Mutating a nanobody against a Linum tenue dioxygenase

The target is an Fe2OG dioxygenase domain-containing protein from Linum tenue.

Target sequence: MAYNYPVIDLAPFVTGGDAKKKDEVIEKLREACSDYGFFVAVNHGIPDQIMDKTMDVTIDFFNLDLEEKLNITTPPAAPLAAGYTKQPSKSEHWQMFTPAPTNVFPANPPHFKETMEEMWWKLDETAVLVQSLLNDCLKLPKGTLAKYNDNRGTDILFGFHYLPATETGKTAVNAHRDNGLFTLVFENEVEGLEFLKDGQWIPIDPIPHSLVINVGDAFQALSNDKMKRSGLHGSRREVG

Starting nanobody, numbered sequentially along the chain, as is the target: EVQLVESGGGLVQAGGSLRLSCVASGISRGLLFMAWYRQPPGNERDWVATIEFGNISYADSVKGRFTVSRDNAKNTLYLQMNSLEPEDTATYYCWDMIYNIWGQGTLVTVSS

The predicted pose of the binder on its target:
Amino acid sequence: MAYNYPVIDLAPFVTGGDAKKKDEVIEKLREACSDYGFFVAVNHGIPDQIMDKTMDVTIDFFNLDLEEKLNITTPPAAPLAAGYTKQPSKSEHWQMFTPAPTNVFPANPPHFKETMEEMWWKLDETAVLVQSLLNDCLKLPKGTLAKYNDNRGTDILFGFHYLPATETGKTAVNAHRDNGLFTLVFENEVEGLEFLKDGQWIPIDPIPHSLVINVGDAFQALSNDKMKRSGLHGSRREVG
Amino acid sequence: EVQLVESGGGLVQAGGSLRLSCVASGISRGLLFMAWYRQPPGNERDWVATIEFGNISYADSVKGRFTVSRDNAKNTLYLQMNSLEPEDTATYYCWDMIYNIWGQGTLVTVSS
Repeated sequence: MAYNYPVIDLAPFVTGGDAKKKDEVIEKLREACSDYGFFVAVNHGIPDQIMDKTMDVTIDFFNLDLEEKLNITTPPAAPLAAGYTKQPSKSEHWQMFTPAPTNVFPANPPHFKETMEEMWWKLDETAVLVQSLLNDCLKLPKGTLAKYNDNRGTDILFGFHYLPATETGKTAVNAHRDNGLFTLVFENEVEGLEFLKDGQWIPIDPIPHSLVINVGDAFQALSNDKMKRSGLHGSRREVG
Repeated sequence: EVQLVESGGGLVQAGGSLRLSCVASGISRGLLFMAWYRQPPGNERDWVATIEFGNISYADSVKGRFTVSRDNAKNTLYLQMNSLEPEDTATYYCWDMIYNIWGQGTLVTVSS
């Protein structure tokens, strides 16, 4: 497959591979982070059906009446703002933090909570793997990036629905590691993300069940600016 | 502890420009979901602009005159305000949607 952006096959680290295949993945990952600041991961270990179920319940939730969605909020005194938010821009999102009673889940659609908690842990497993690979890419001392796992309470999984220039909405499910290292994204559409390269916005052609993994600012700082911040956006966004 | 501190407000003549800053502390992640709101004297807070994972939206009243940007390395959100009008007079607030935290605000006064 020839893509205008990096596609990384994680199978050698998920299901197994010899040292040569693993070295090839590390080399591609280093180049992707250096030249683009993001990559598209395939064979990342998350089963397709879990990703599909997550997207289905997210879409079903956003299709509820607004009044029903607005009830899915945390109390004002809560330390973290789990639940649903609607913006004047007409975008909307639902978010959760590390599974705990303080998260707020709708009862409709059925099984929303169980689905999102399962997805949370699957994304967490992939994130831990990617973090270890990034550590190796930078040739950092063993465990350097792992110290950012000491506070997992503000890691976030959220579903996001926005209306682009077309009248058809777009839905994405994002997991954000609050340690500043990276974000994992997948979407329900064949197209939806673009990245900025040499002054031009280039679409990312979707690969079914892939993850778009965006490198965060803390990782760039740890690399001594050897790795590029990504220019990713969904539709005509600016990335700073 | 997560905190937001706005700065850059002041008195400016109509037609002038100001750049507001919102510095976030206690956050190690990028500024993914942030907004600018403003509160005119004696009124409720009005939405100004939102940045959501790189997607920037503006209220109609400021579109074309105000620009949002961010510097995630400095954990700073900016609002560049050009062609200011007296009706832009307000206390300007930044909001972090993830933590549901507001800054203390910075006053902008636009004289005619």

All structures and binding outcomes here are computed predictions, with no laboratory measurement behind them.

1. What happens on mutating the binder's Arg29 to Tyr, in CDR1, where the arginine lies against the target's His176 and Asp178? The mutation is predicted to be harmless but brings no gain, so the starting design stays. Tyrosine keeps only the contact with His176, while the binder's Ile98 and Tyr99 lose the target's Phe97 and Leu80, respectively. The arginine's charge seems dispensable.

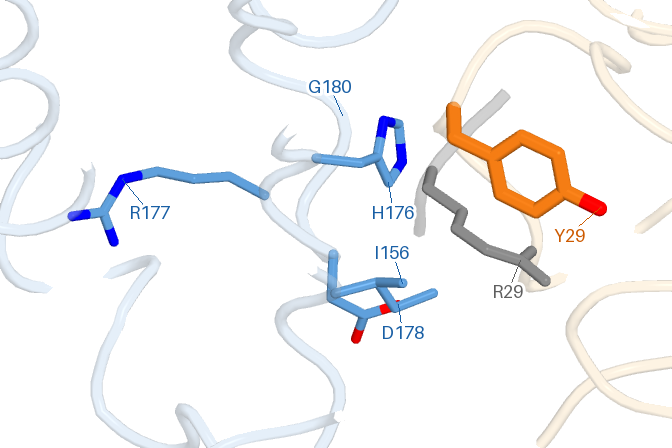
Arg29 to Tyr near the target's His176 and Asp178, with the old side chain gray, the new one orange and target residues blue. Each close-up shows one of several predicted models, with close polar atoms joined by dashes; some don't hold up in repeat predictions, and the text doesn't count them.

2. The binder's Phe33, also in CDR1, rests on the target's Phe158 and Phe160; how does Phe33 to Leu fare? This variant outperforms the start in silico and becomes the best design so far. Leucine meets the target's His93 and Phe158. The binder's Phe53 now reaches both target phenylalanines, although its Tyr99 loses the target's Thr154. A smaller hydrophobic side chain may leave room for two binder residues to share this aromatic surface.

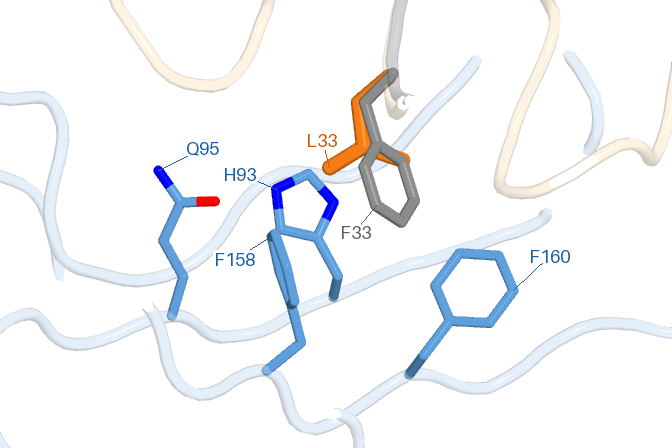
Phe33 to Leu beside the target's His93, Phe158 and Phe160.

3. What does Asn55 to Ser do in CDR2, where the binder's asparagine sits against the target's Gly234 and hydrogen bonds to its backbone? It is predicted to be harmful and is dropped. Serine only grazes the target's His233, Gly234 and Ser235. Although it too is polar, it is probably too short to make the same hydrogen bond.

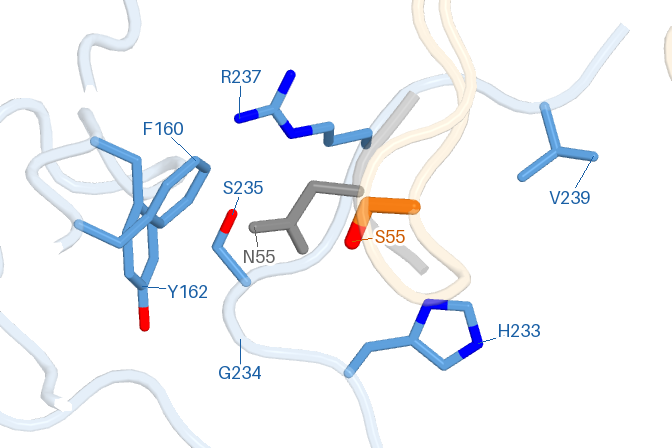
Asn55 to Ser near the target's His233, Gly234 and Ser235.

4. With the binder's Leu33 nestled against the target's His93 and Phe158, what follows from Leu33 to Glu? The variant is inferior by the score, so leucine stays. Glutamate makes only faint contact with those two residues, and a contact gained between the binder's Asn100 and the target's Ala81 does not compensate. A charged carboxylate is costly to remove from water and likely a poor match for this aromatic surface.

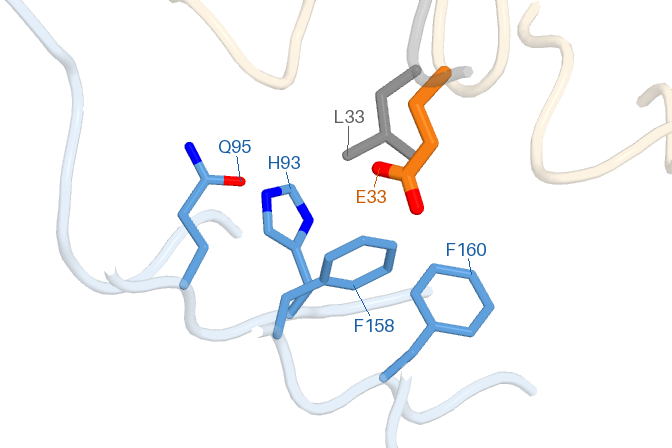
Leu33 to Glu beside the target's His93 and Phe158.

5. How about Leu33 to Val, at the same binder position against the target's His93 and Phe158? It underperforms the best design so far by a wide margin in silico and is discarded. No reliable binding arrangement emerges, so there are no contacts to explain the result. Valine is shorter than leucine and branches closer to the backbone, which suggests that reach and shape matter here as well as hydrophobicity.

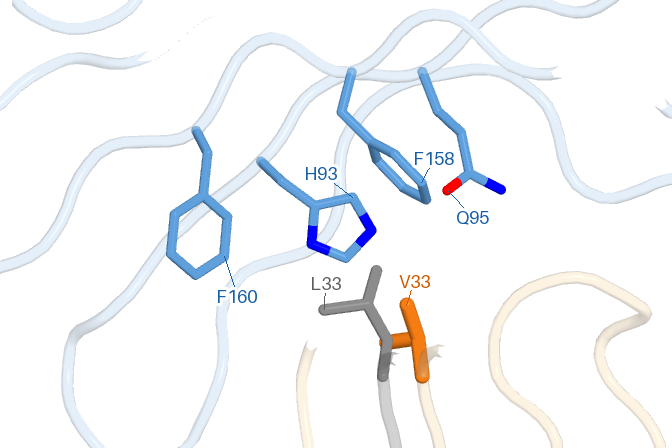
Leu33 to Val with the target's His93, Phe158 and Phe160.

6. What comes of Asn55 to Pro, replacing the binder's hydrogen bond partner for the backbone of the target's Gly234? By the score this variant is inferior, and asparagine is retained. Proline just brushes the target's Ser235, the binder shifts, and its framework residue Asn72 loses contact with the target's Asp217. Like serine, proline fails to reproduce the hydrogen bond, and its rigid ring may also alter the loop.

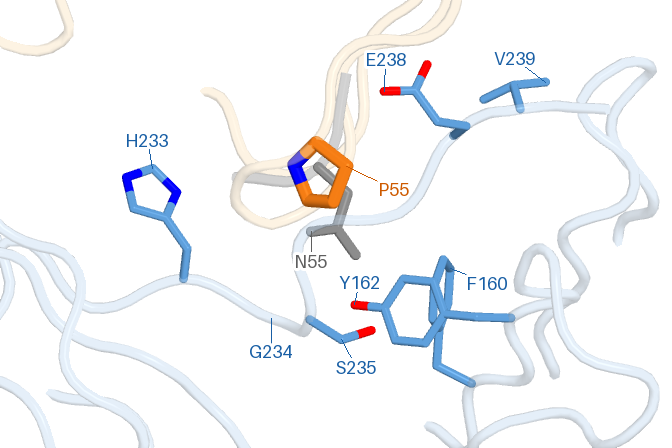
Asn55 to Pro near the target's Gly234 and Ser235.

7. What is the joint effect of Arg29 to Phe and Phe53 to Leu? At this stage the binder's Arg29 touches the target's Ile156 and Asp178, sharing a backbone hydrogen bond with the latter, and its Phe53, in CDR2, lies on the target's Phe158 and Phe160. The pair is predicted to be helpful, and both mutations enter the best design so far. Phe29 settles against the target's Leu80, Phe97, Thr154 and Ile156, with a backbone hydrogen bond to Asn179. Leu53 keeps both phenylalanines and adds the target's Asn174 and His176. Broader nonpolar contact is a plausible reason, but this variant cannot divide the credit between the mutations.

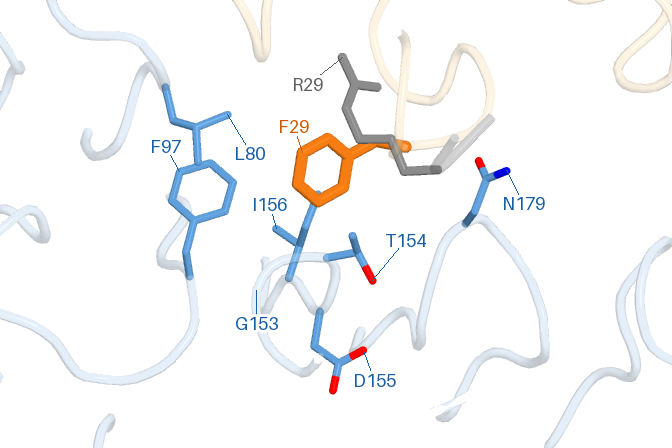
Arg29 to Phe among the target's Leu80, Phe97, Thr154 and Ile156, with the old binder overlaid on the new pose.

8. The binder's Ser57, in CDR2, only skims the target's Ser89; what does Ser57 to His change? The variant underperforms in silico and is set aside. Histidine presses against Ser89 and hydrogen bonds to the target's Arg237, but the binder's Thr50 loses both its hydrogen bond and its close fit with the target's Gln87. The larger side chain may win its local contacts at the expense of a more useful one.

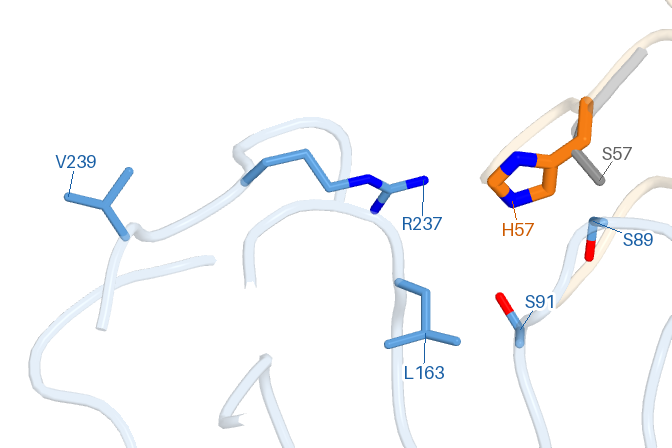
Ser57 to His near the target's Ser89 and Arg237.

9. How does Phe29 to Thr compare, given that the binder's ring contacts the target's Leu80, Phe97, Thr154 and Ile156 and its backbone bonds to Asn179? The two are about level by the score, and phenylalanine stays. Threonine holds on to just Thr154 and Ile156. A small, uncharged side chain touching these two target residues is apparently enough, so the ring's wider coverage may not be essential.

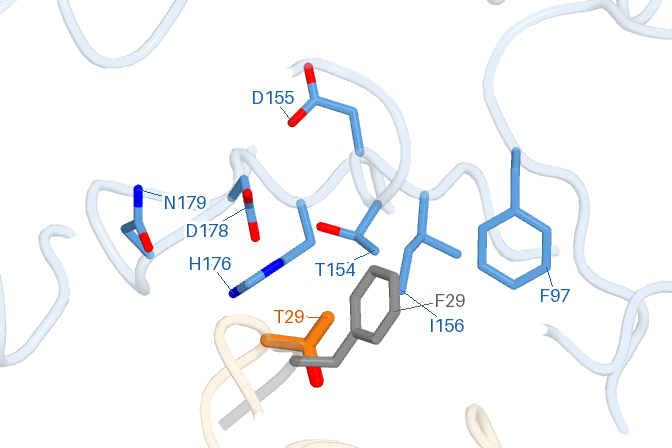
Phe29 to Thr beside the target's Phe97, Thr154 and Ile156.

10. What results from Ser28 to Thr in CDR1, where the binder's serine makes only glancing contact with the target's Thr154? This variant is superior by the score and becomes the best design so far. Threonine lightly touches the target's Thr154 and Asn179, which is too little to explain the gain. Its branched side chain might steady the loop, but that is conjecture.

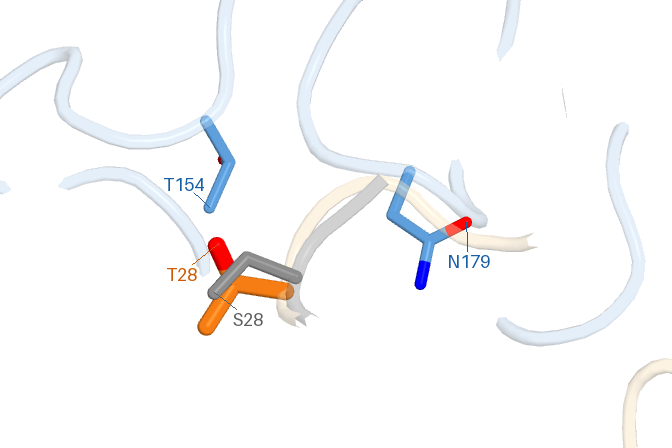
Ser28 to Thr near the target's Thr154 and Asn179.

11. The binder's Leu53 fits against the target's Phe158, Phe160, Asn174 and His176; what is the effect of Leu53 to His? The prediction is that it is harmful, so leucine remains. Histidine keeps Phe158 and His176 and hydrogen bonds to the latter, but gives up Phe160 and Asn174. The binder's Leu32 and Leu33 also lose the target's Phe158 and Phe160, respectively. One new polar bond probably cannot repay the disruption of this hydrophobic cluster.

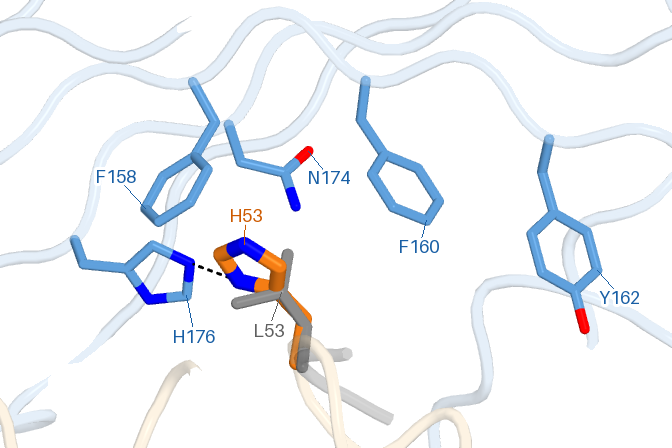
Leu53 to His among the target's Phe158, Phe160, Asn174 and His176.

12. What about Thr28 to Lys, where the binder's threonine is in light contact with the target's Thr154 and Asn179? In silico the variant performs about as well as the best design so far, which keeps threonine. Lysine grazes the same residues and the target's Asp178 without forming a salt bridge. This position seems peripheral enough to accept a long, charged side chain.

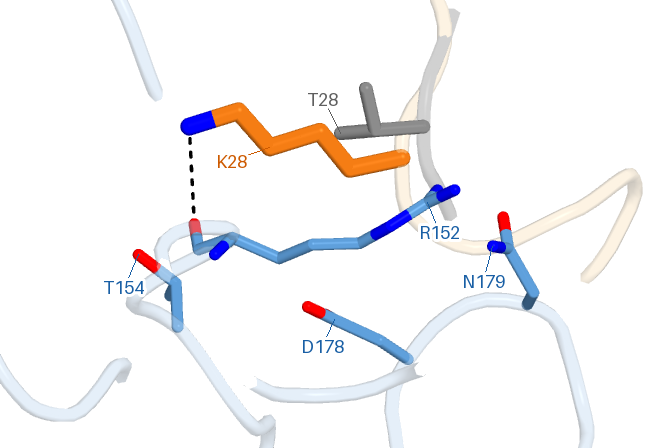
Thr28 to Lys near the target's Thr154, Asp178 and Asn179.

13. What does Gly54 to Tyr bring to CDR2, where the binder's glycine scarcely meets the target's His233? The mutation is predicted to be harmless, with no real benefit, and is not carried forward. Yet tyrosine lies against the target's Leu193, Leu232 and His233, hydrogen bonds to Asn214 and makes a backbone hydrogen bond with Gly234. These contacts do not explain the even result; perhaps losing glycine's conformational freedom offsets them.

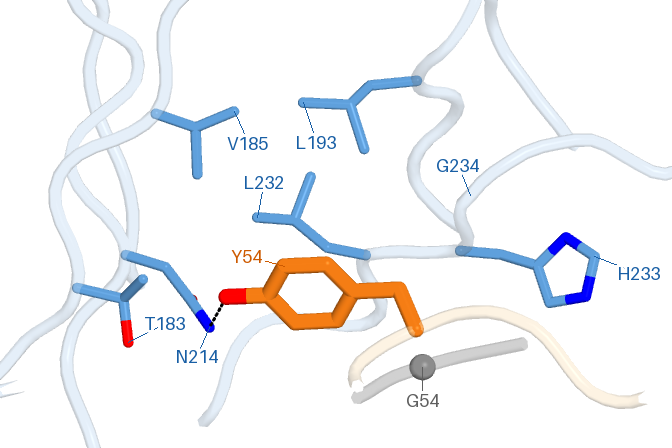
Gly54 to Tyr among the target's Leu193, Asn214, Leu232, His233 and Gly234.

14. In CDR3 the binder's Tyr99 leans on the target's Leu80; how does Tyr99 to Asn turn out? It underperforms in silico, and tyrosine is kept. Asparagine makes only marginal contact with the target's Pro79 and Leu80, although the binder's Phe29 gains the target's Gly153. A short, polar amide likely cannot cover the leucine as an aromatic ring does.

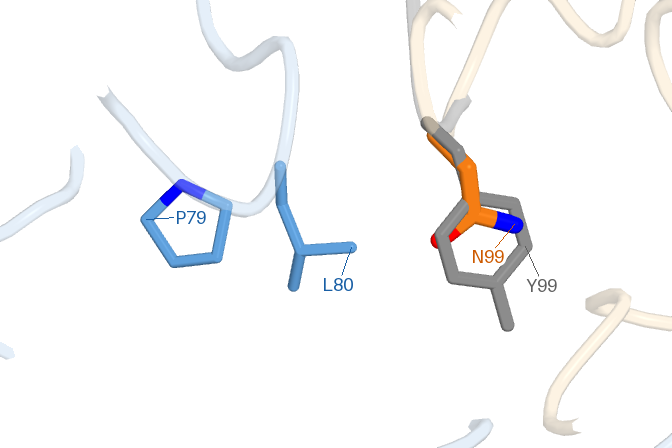
Tyr99 to Asn beside the target's Pro79 and Leu80.

15. What happens with Phe29 to Arg, which restores the binder's original residue where the ring now contacts the target's Leu80, Phe97, Thr154 and Ile156? The reversal is inferior by the score and is not kept. Arginine hydrogen bonds to the target's Thr154 and forms a salt bridge with Asp178, and the binder's Ser57 gains a hydrogen bond to the target's Ser89. However, arginine leaves the nonpolar patch, including Ile156, which threonine still touched. That loss may outweigh the polar bonds. The comparison shows that phenylalanine has a predicted advantage of its own over arginine in this design.

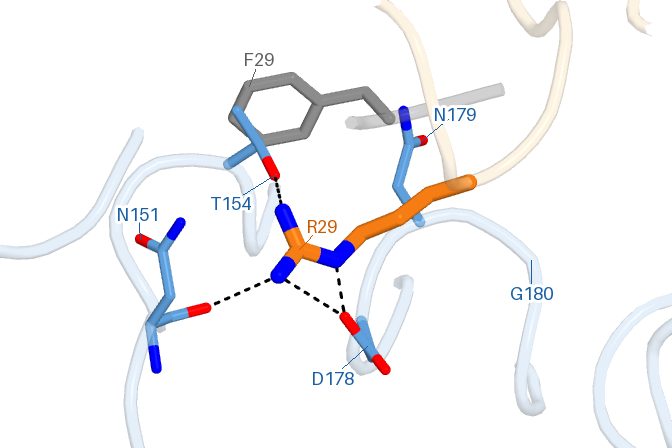
Phe29 to Arg near the target's Thr154 and Asp178, with the old binder overlaid on the new pose.

16. How do Gly30 to Thr in CDR1 and Trp95 to Arg in CDR3 fare together? The binder's Gly30 has no consistent target contact, and its Trp95 only brushes the target's Gln87. The combination is predicted to be very harmful, and neither mutation is adopted. Thr30 meets the target's Gly180, while Arg95 finds no lasting partner. The binder's Asn100 gains the target's Ala81, but its Phe29 loses the target's Leu80, Phe97 and Ile156. Either mutation might reshape the loops and dislodge Phe29, and their effects cannot be separated.

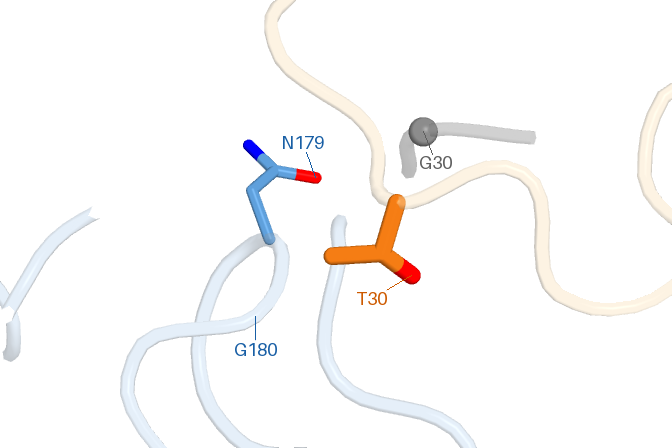
Gly30 to Thr near the target's Asn179 and Gly180.

17. What follows from combining Phe29 to Met with Leu33 to Thr? The binder's Phe29 contacts the target's Leu80, Phe97, Thr154 and Ile156, and its Leu33 contacts the target's His93, Phe158 and Phe160. This variant is far inferior by the score and is discarded. The binder shifts, leaving Met29 without a stable contact and Thr33 just grazing His93. Its Leu32 loses the target's Phe158 and its Thr50 loses the target's Gln87, while its CDR3 gains contacts with the target's Gln87, His93 and Gln95. Threonine resembles the poorly tolerated valine in shape, making position 33 a suspect, but neither mutation is tested alone.

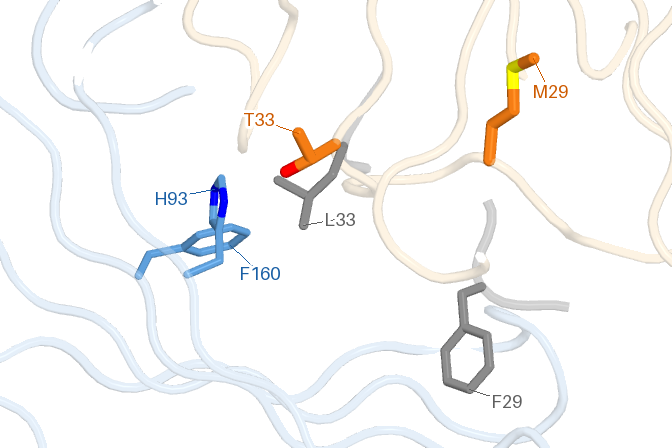
Phe29 to Met and Leu33 to Thr with the target's His93 and Phe160, the old binder overlaid on the new pose.

The best design overall comes from variant 10 and carries Ser28 to Thr, Arg29 to Phe, Phe33 to Leu and Phe53 to Leu. It far outperforms the start in silico, and its interface is predicted with moderate confidence.

Final nanobody: EVQLVESGGGLVQAGGSLRLSCVASGITFGLLLMAWYRQPPGNERDWVATIELGNISYADSVKGRFTVSRDNAKNTLYLQMNSLEPEDTATYYCWDMIYNIWGQGTLVTVSS

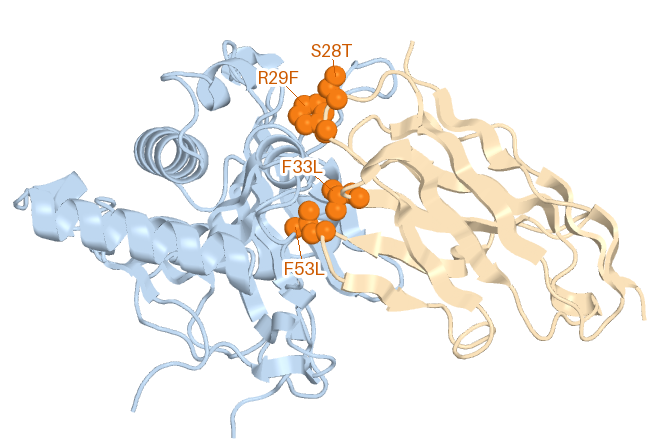
The final complex, with the target pale blue, the binder pale orange and side chains that differ from the start as orange spheres.

For this target, the predictions favor a hydrophobic cluster on the strand residues Phe158 and Phe160, supplied by the binder's Leu32, Leu33 and Leu53. Leucine is the best residue tried at position 33, and it outperforms histidine at 53. A second patch, the target's Leu80, Phe97, Thr154 and Ile156, is covered by the binder's Phe29, Ile98 and Tyr99. Phenylalanine or threonine serves at 29, and an aromatic ring is preferred to a small amide at 99.

Around these patches, the predictions favor keeping the binder's Asn55, which in the final model touches the target's Gly234 and hydrogen bonds to Tyr162, along with a small residue at 57. The binder's Thr50 and Glu52 hydrogen bond to the target's Gln87 and Ser91, respectively, while its Trp47 rests on the target's Pro88 and Ser89, though none of the three was mutated. Threonine or lysine suits position 28, and position 54 accepts tyrosine without benefit.

The predictions disfavor charged or short, branched side chains at 33, serine or proline at 55, and changing Gly30 and Trp95 together to threonine and arginine. They also caution against adding a hydrogen bond or salt bridge at the cost of existing contacts, as happens with Arg29, His53 and His57 in the binder.